The target is thioredoxin domain-containing protein 12-like from the Psyllidae, or jumping plant lice. The sequence used here may be just one domain of it.

Target: MFYRNVLAAVCVLCVVSCQGDLSRGFGGHINWKSLDAGLQAAKTSGKPLMVLIHKSYCAACHELSPKFAASPEIAELAPKFEMVNISDDEEPQDPKYAPDGDYVPRILYFGPQGEPKSQVFNAKSPQVYRHYYYDVPSIVQAMKSALN

Starting design, a helical minibinder of 89 residues: NKRIKIIIFILKKIYKKLMKMAKKKGLSKEEMEFIRGIFLAEFDNMMNKILNSKDENELTPKDKEEMREIERKMRRYVREIIEEKREEQ

Structure prediction before any mutation:
Amino acid sequence: MFYRNVLAAVCVLCVVSCQGDLSRGFGGHINWKSLDAGLQAAKTSGKPLMVLIHKSYCAACHELSPKFAASPEIAELAPKFEMVNISDDEEPQDPKYAPDGDYVPRILYFGPQGEPKSQVFNAKSPQVYRHYYYDVPSIVQAMKSALN
Amino acid sequence: NKRIKIIIFILKKIYKKLMKMAKKKGLSKEEMEFIRGIFLAEFDNMMNKILNSKDENELTPKDKEEMREIERKMRRYVREIIEEKREEQ
């Protein structure tokens, strides 16, 4: 009994170490997944996806990540989504992940079957840069909108 | 590289024009910071694309089109902020 619990804990640590730090500064307390894992998890859980796309060279991304990671509101909302972290060459070619351009950071929302939630966008930029976020309140507003 | 220097010069000119327009229209410090963030995102993205290019030494038609699109989108974004402020009265 106790032996199984110790092995499970070790296996979880091994999986995290082997996959690297998927949080990439956006909060290690969030259960970040790759795109493929997130899509599969969403089908099983029935949760929507929140897909974060960023680049290692991106100054705006580095300015956002500590604010994102420190937000108690984002931490409270994150378990209601399959949270996907996509960086650099992990970005897919499918245009639904760049609906209004390939700028970074982008935050996009999808239903459990991978269908885009195009009605969810940053209210501060409704016509262009619709999925660019720089502030936590706008991210929280969009996360709440995606749950409706 | 001459191509890279010209692109940086043009992008900086675009930025200066956008910030001048934003300041003239009375955008707040926070709103101007948001515009700066988007410009940095576009600048970094374009620099990454160019640095992954081969031995291009001259400004290409694709470079010009991309910079025009950046300026067009960002000017539209600044106008969007200005119109939102009018509606808040």

The site is mostly loops. It takes in the target's Y57 to E63, D100 to V104, and a tyrosine-rich stretch from N122 to S138, all faced by the binder's second and third helices. Every structure here is computed, and every verdict on binding is drawn from those models rather than from a measurement. Each candidate mutates the running best binder and is compared with it.

What happens with I38T and E84R together? In helix 2, I38 rests against target Y129 and Y132, while E84 in helix 3 grazes target A123 and K124. The pair is predicted to be damaging. No reliable bound arrangement emerges, so the contacts cannot say which mutation is responsible.

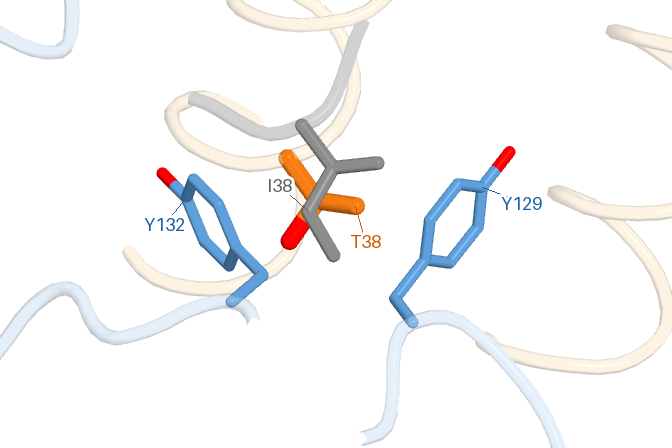
I38T beside target Y129 and Y132, with the old side chain in gray, the new one in orange and target residues in blue. The close-ups each come from a single predicted structure, whose polar contacts are dashed; a bond that most other predictions lack is treated as absent in the text.

What if E84R is paired with N48H, at a helix 2 position that lies against target Y57? This candidate is expected to enhance affinity and becomes the running best. H48 stays on Y57, R84 brushes target K124 and P126, and binder N45 gains a hydrogen bond to the backbone of target D102. That bond may help, though neither mutation can be credited alone.

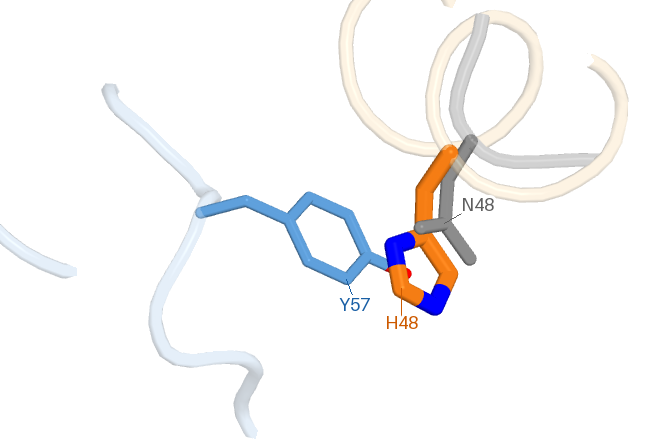
N48H beside target Y57.

How does L40Q fare, replacing a leucine that only skims target E63? It is predicted to be harmless but no improvement, and is not kept. The glutamine settles against target A59, suggesting room for a polar side chain here.

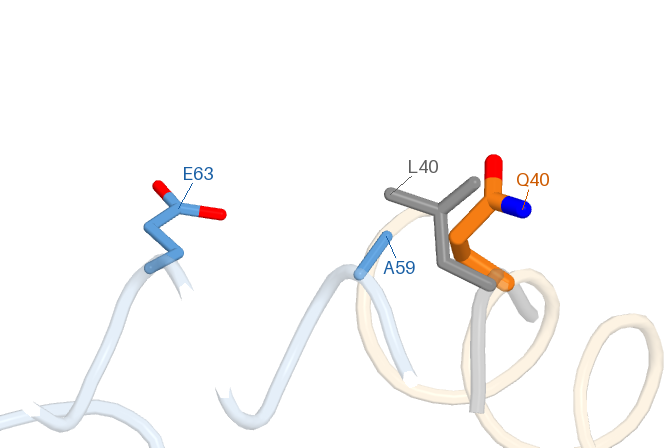
L40Q with target A59 and E63.

What about A41F, where alanine lightly touches target A60, V104 and Y132? It is predicted to be harmful. The ring reaches target Y103 and V104, but target D102 loses its backbone hydrogen bond with binder N45 and its salt bridge with binder K49. The bulk probably displaces neighboring contacts.

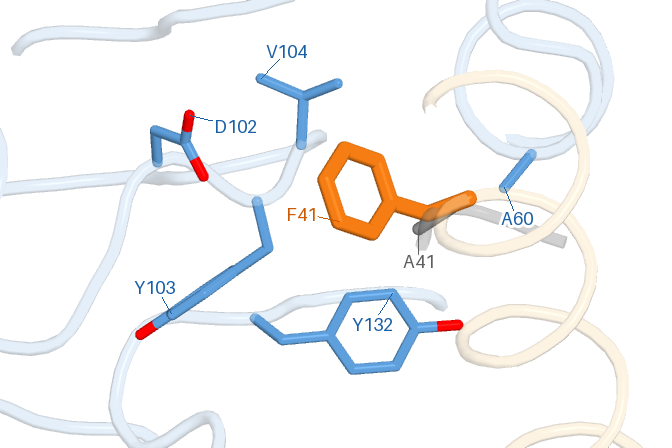
A41F among target A60, D102, Y103, V104 and Y132.

Does E42D matter, shortening a glutamate that leans on target Y129 and hydrogen-bonds to it? It is expected to reduce affinity sharply. Aspartate keeps both interactions, although binder N45 loses a hydrogen bond to target Y57. The shorter reach may strain the fit, but the contacts do not explain so large a drop.

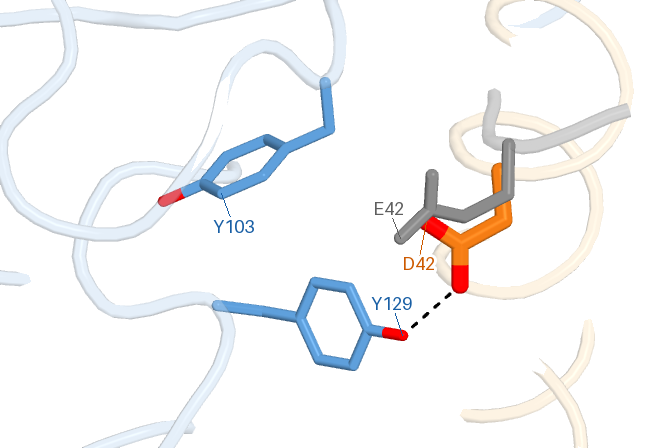
E42D with target Y103 and Y129.

And the same shortening in E30D, where glutamate forms a salt bridge with target K124? This is predicted to be advantageous and is carried forward. D30 keeps the bridge and adds hydrogen bonds to target Y134 through its side chain and backbone. The shorter acid seems better placed to serve both partners.

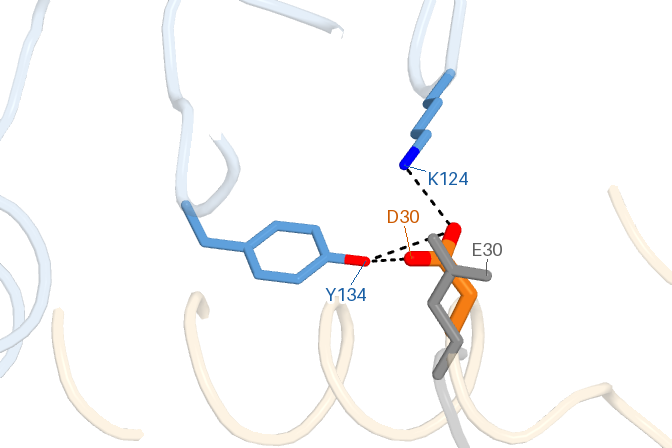
E30D with target K124 and Y134.

What does A41M do, putting a flexible chain where alanine grazes target A60 and V104? It is predicted to be damaging. Methionine meets target Y103, Y129 and Y132, while binder D30 and E33 lose contacts with target Y134. As with phenylalanine, extra size here appears to cost contacts elsewhere.

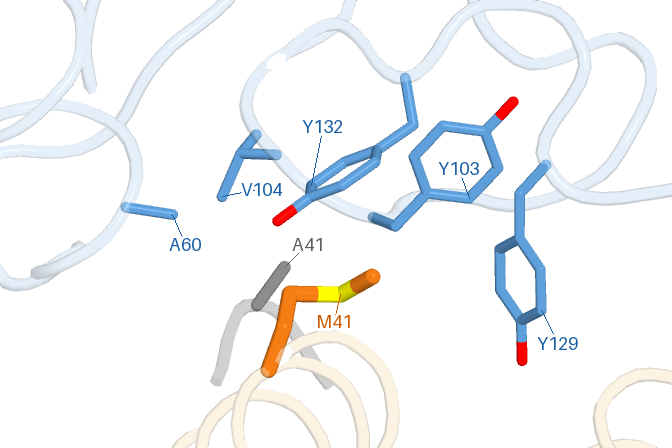
A41M among target A60, Y103, V104, Y129 and Y132.

What follows from Y77F, which removes the hydroxyl from a helix 3 tyrosine resting on target S125? It is predicted to be tolerated, and the running best stands. Phenylalanine touches target S125, V128 and Y129, so the ring seems sufficient in this design.

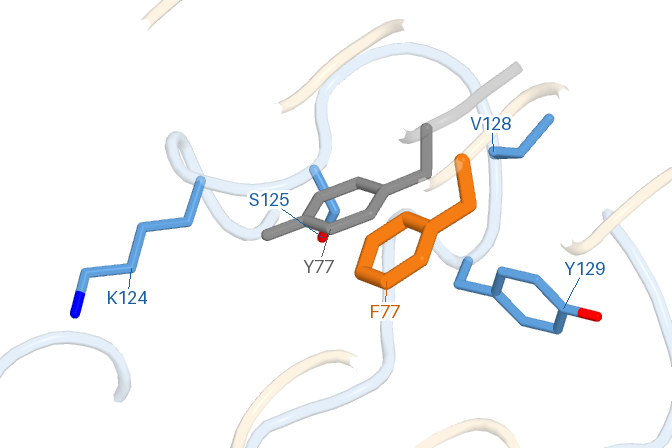
Y77F with target K124, S125, V128 and Y129.

How about G37A, adding a methyl where helix 2 just reaches target A60 and Y132? This candidate is expected to reduce affinity. A37 contacts target Y134 and its backbone hydrogen-bonds to target Y132, but binder D30 loses its backbone bond to Y134 and binder L40 leaves target A59. Those losses may outweigh the gains.

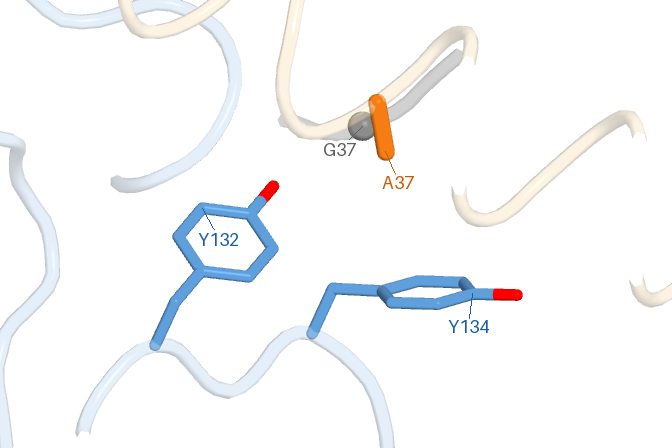
G37A with target Y132 and Y134.

What comes of combining D44F and Y77K? D44 sits against target C58 and hydrogen-bonds to the backbone of target A59, while Y77 touches target S125. The combination is predicted to be severely damaging, and the model cannot place the binder with confidence. Removing a polar anchor and an aromatic ring together is a plausible cause, but their effects cannot be separated.

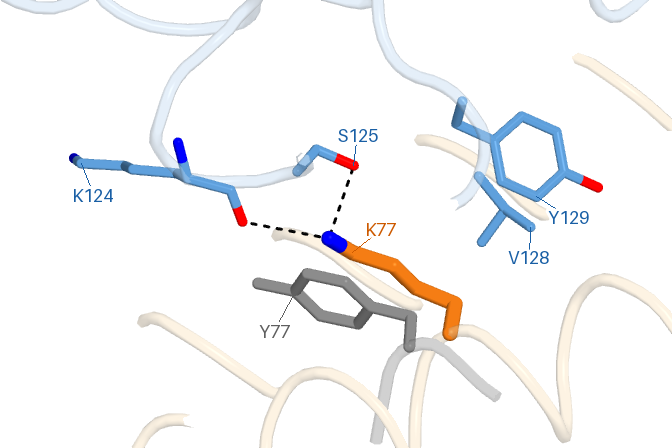
Y77K with target K124, S125, V128 and Y129.

What about F34Y with I70M? F34 in helix 2 nestles against target S125, Y132 and Y134, and I70 in helix 3 skims target Y129. The pair is predicted to be helpful, and both join the running best. Y34 hydrogen-bonds to target N122, D135 and the backbone of Y134, whereas M70 makes no lasting target contact. Binder Y77 also gains a hydrogen bond to target S125. The new hydroxyl offers a tempting explanation, though this candidate does not isolate it.

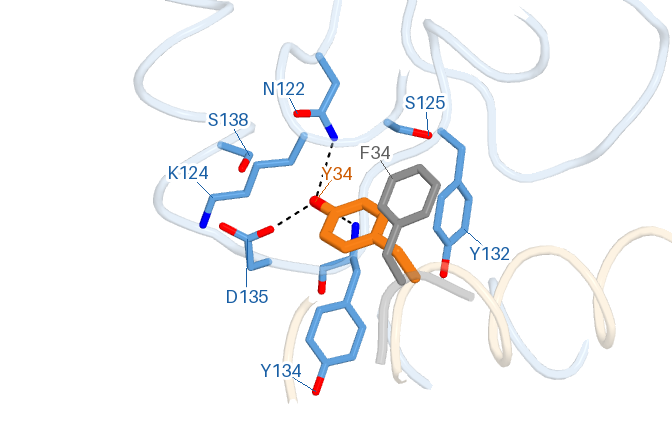
F34Y among target N122, K124, S125, Y132, Y134, D135 and S138.

How does Y34Q compare, putting an amide in place of that ring and its bonds to target N122, Y134 and D135? It is predicted to be harmful. Q34 touches and hydrogen-bonds to Y134 alone. Polarity apparently is not enough without a ring to span the loop.

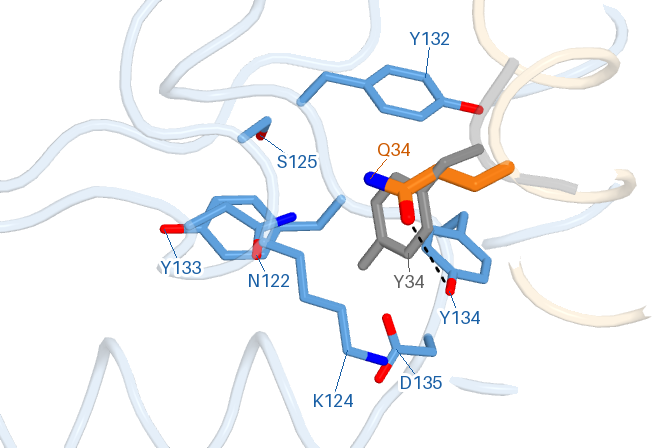
Y34Q among target N122, K124, S125 and Y132 to D135.

What does G37M make of glycine's faint contact with target A60 and Y132? It is expected to reduce affinity. Methionine lies against target A60 and Y134, with a backbone bond to Y132, but binder R36 loses its salt bridge to target E63 and binder Y34 sheds some packing. The long side chain may crowd this close approach.

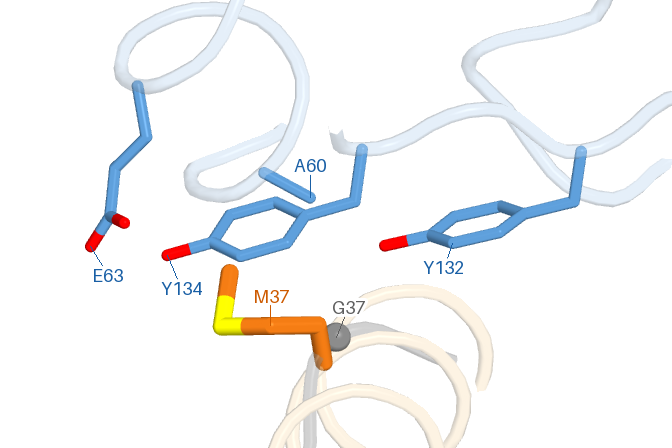
G37M with target A60, E63, Y132 and Y134.

And G37A again, with glycine still grazing target A60 and Y132, but Y34 and M70 now in the binder? This time it is predicted to be advantageous, and it is kept. A37 again touches target Y134. Binder R36 gains a hydrogen bond to Y134, the backbone of Y34 bonds to target Y132, and binder I38 reaches target Y103. The value of a methyl here seems to depend on how the surrounding helix is seated.

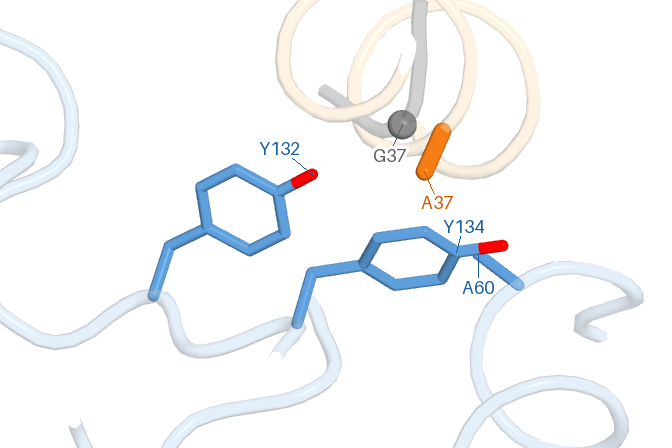
G37A with target A60, Y132 and Y134.

What happens when L40Q accompanies E42L? L40 now rests on target A59, and E42 still hydrogen-bonds to target Y129. The candidate is predicted to be damaging. Q40 only brushes A59, and L42 touches Y129 without the hydrogen bond. Since L40Q was tolerated earlier, E42L is the likelier cause, although the surrounding design has changed since then.

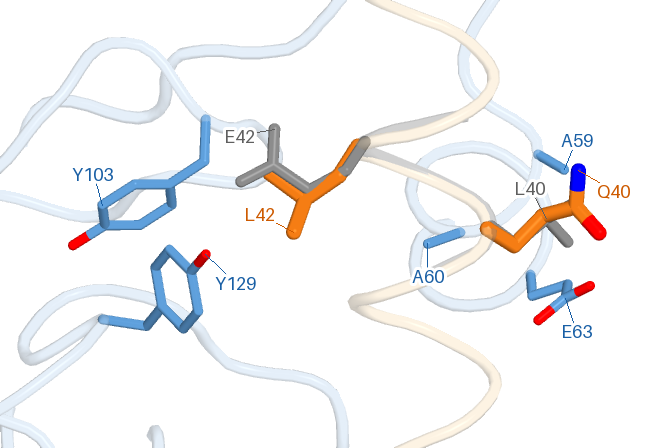
E42L and L40Q with target A59, A60, E63, Y103 and Y129.

What does I38T do by itself, with isoleucine tucked among target Y103, Y129 and Y132? It is expected to reduce affinity greatly. Threonine keeps the backbone bond to Y132 but packs only against Y129, and binder Y34 and Y77 lose contacts too. A smaller, polar side chain probably leaves this aromatic cluster underfilled, which would also fit the result for I38T with E84R.

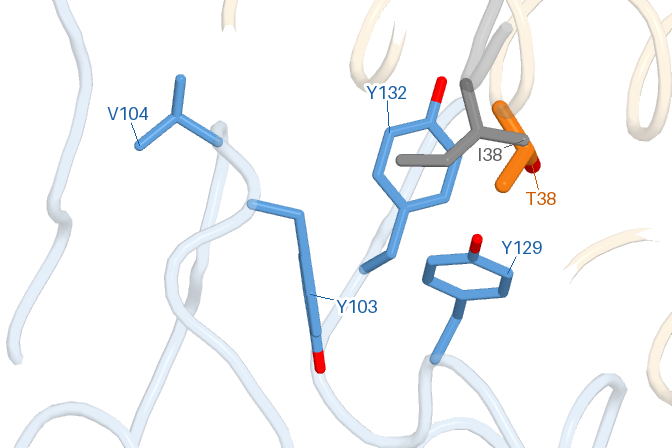
I38T among target Y103, V104, Y129 and Y132.

The best design overall carries E30D, F34Y, G37A, N48H, I70M and E84R. It is predicted to be far better than the start, and its interface is modelled with confidence.

Final design: NKRIKIIIFILKKIYKKLMKMAKKKGLSKDEMEYIRAIFLAEFDNMMHKILNSKDENELTPKDKEEMREMERKMRRYVREIIERKREEQ

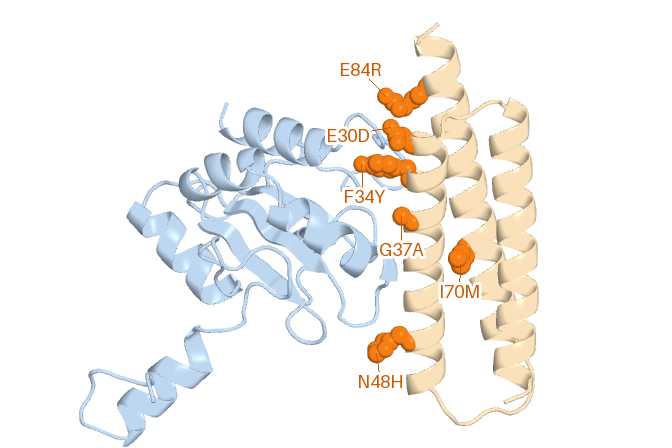
The whole final complex, with the target in pale blue, the binder in pale orange and side chains that differ from the start as orange spheres.

The predictions favor a binder whose second helix fits closely against the target's tyrosines. On the binder, that means a hydrophobic isoleucine at 38, a tyrosine at 34 for both packing and hydrogen bonding, and a full-length glutamate at 42 to meet target Y129. Aspartate is preferred at 30, while binder D44, N45 and H48 cover the patch around target Y57. Helix 3 adds an aromatic ring at 77, with E80 and R84 bonding to the target's loop backbone.

They also favor restraint where the surfaces come close: alanine at binder position 41, and alanine at 37 once Y34 and M70 are present. The changes to avoid are bulk at 37 or 41, threonine at 38, a shorter or nonpolar residue at 42, loss of the ring at 34, and D44F combined with Y77K.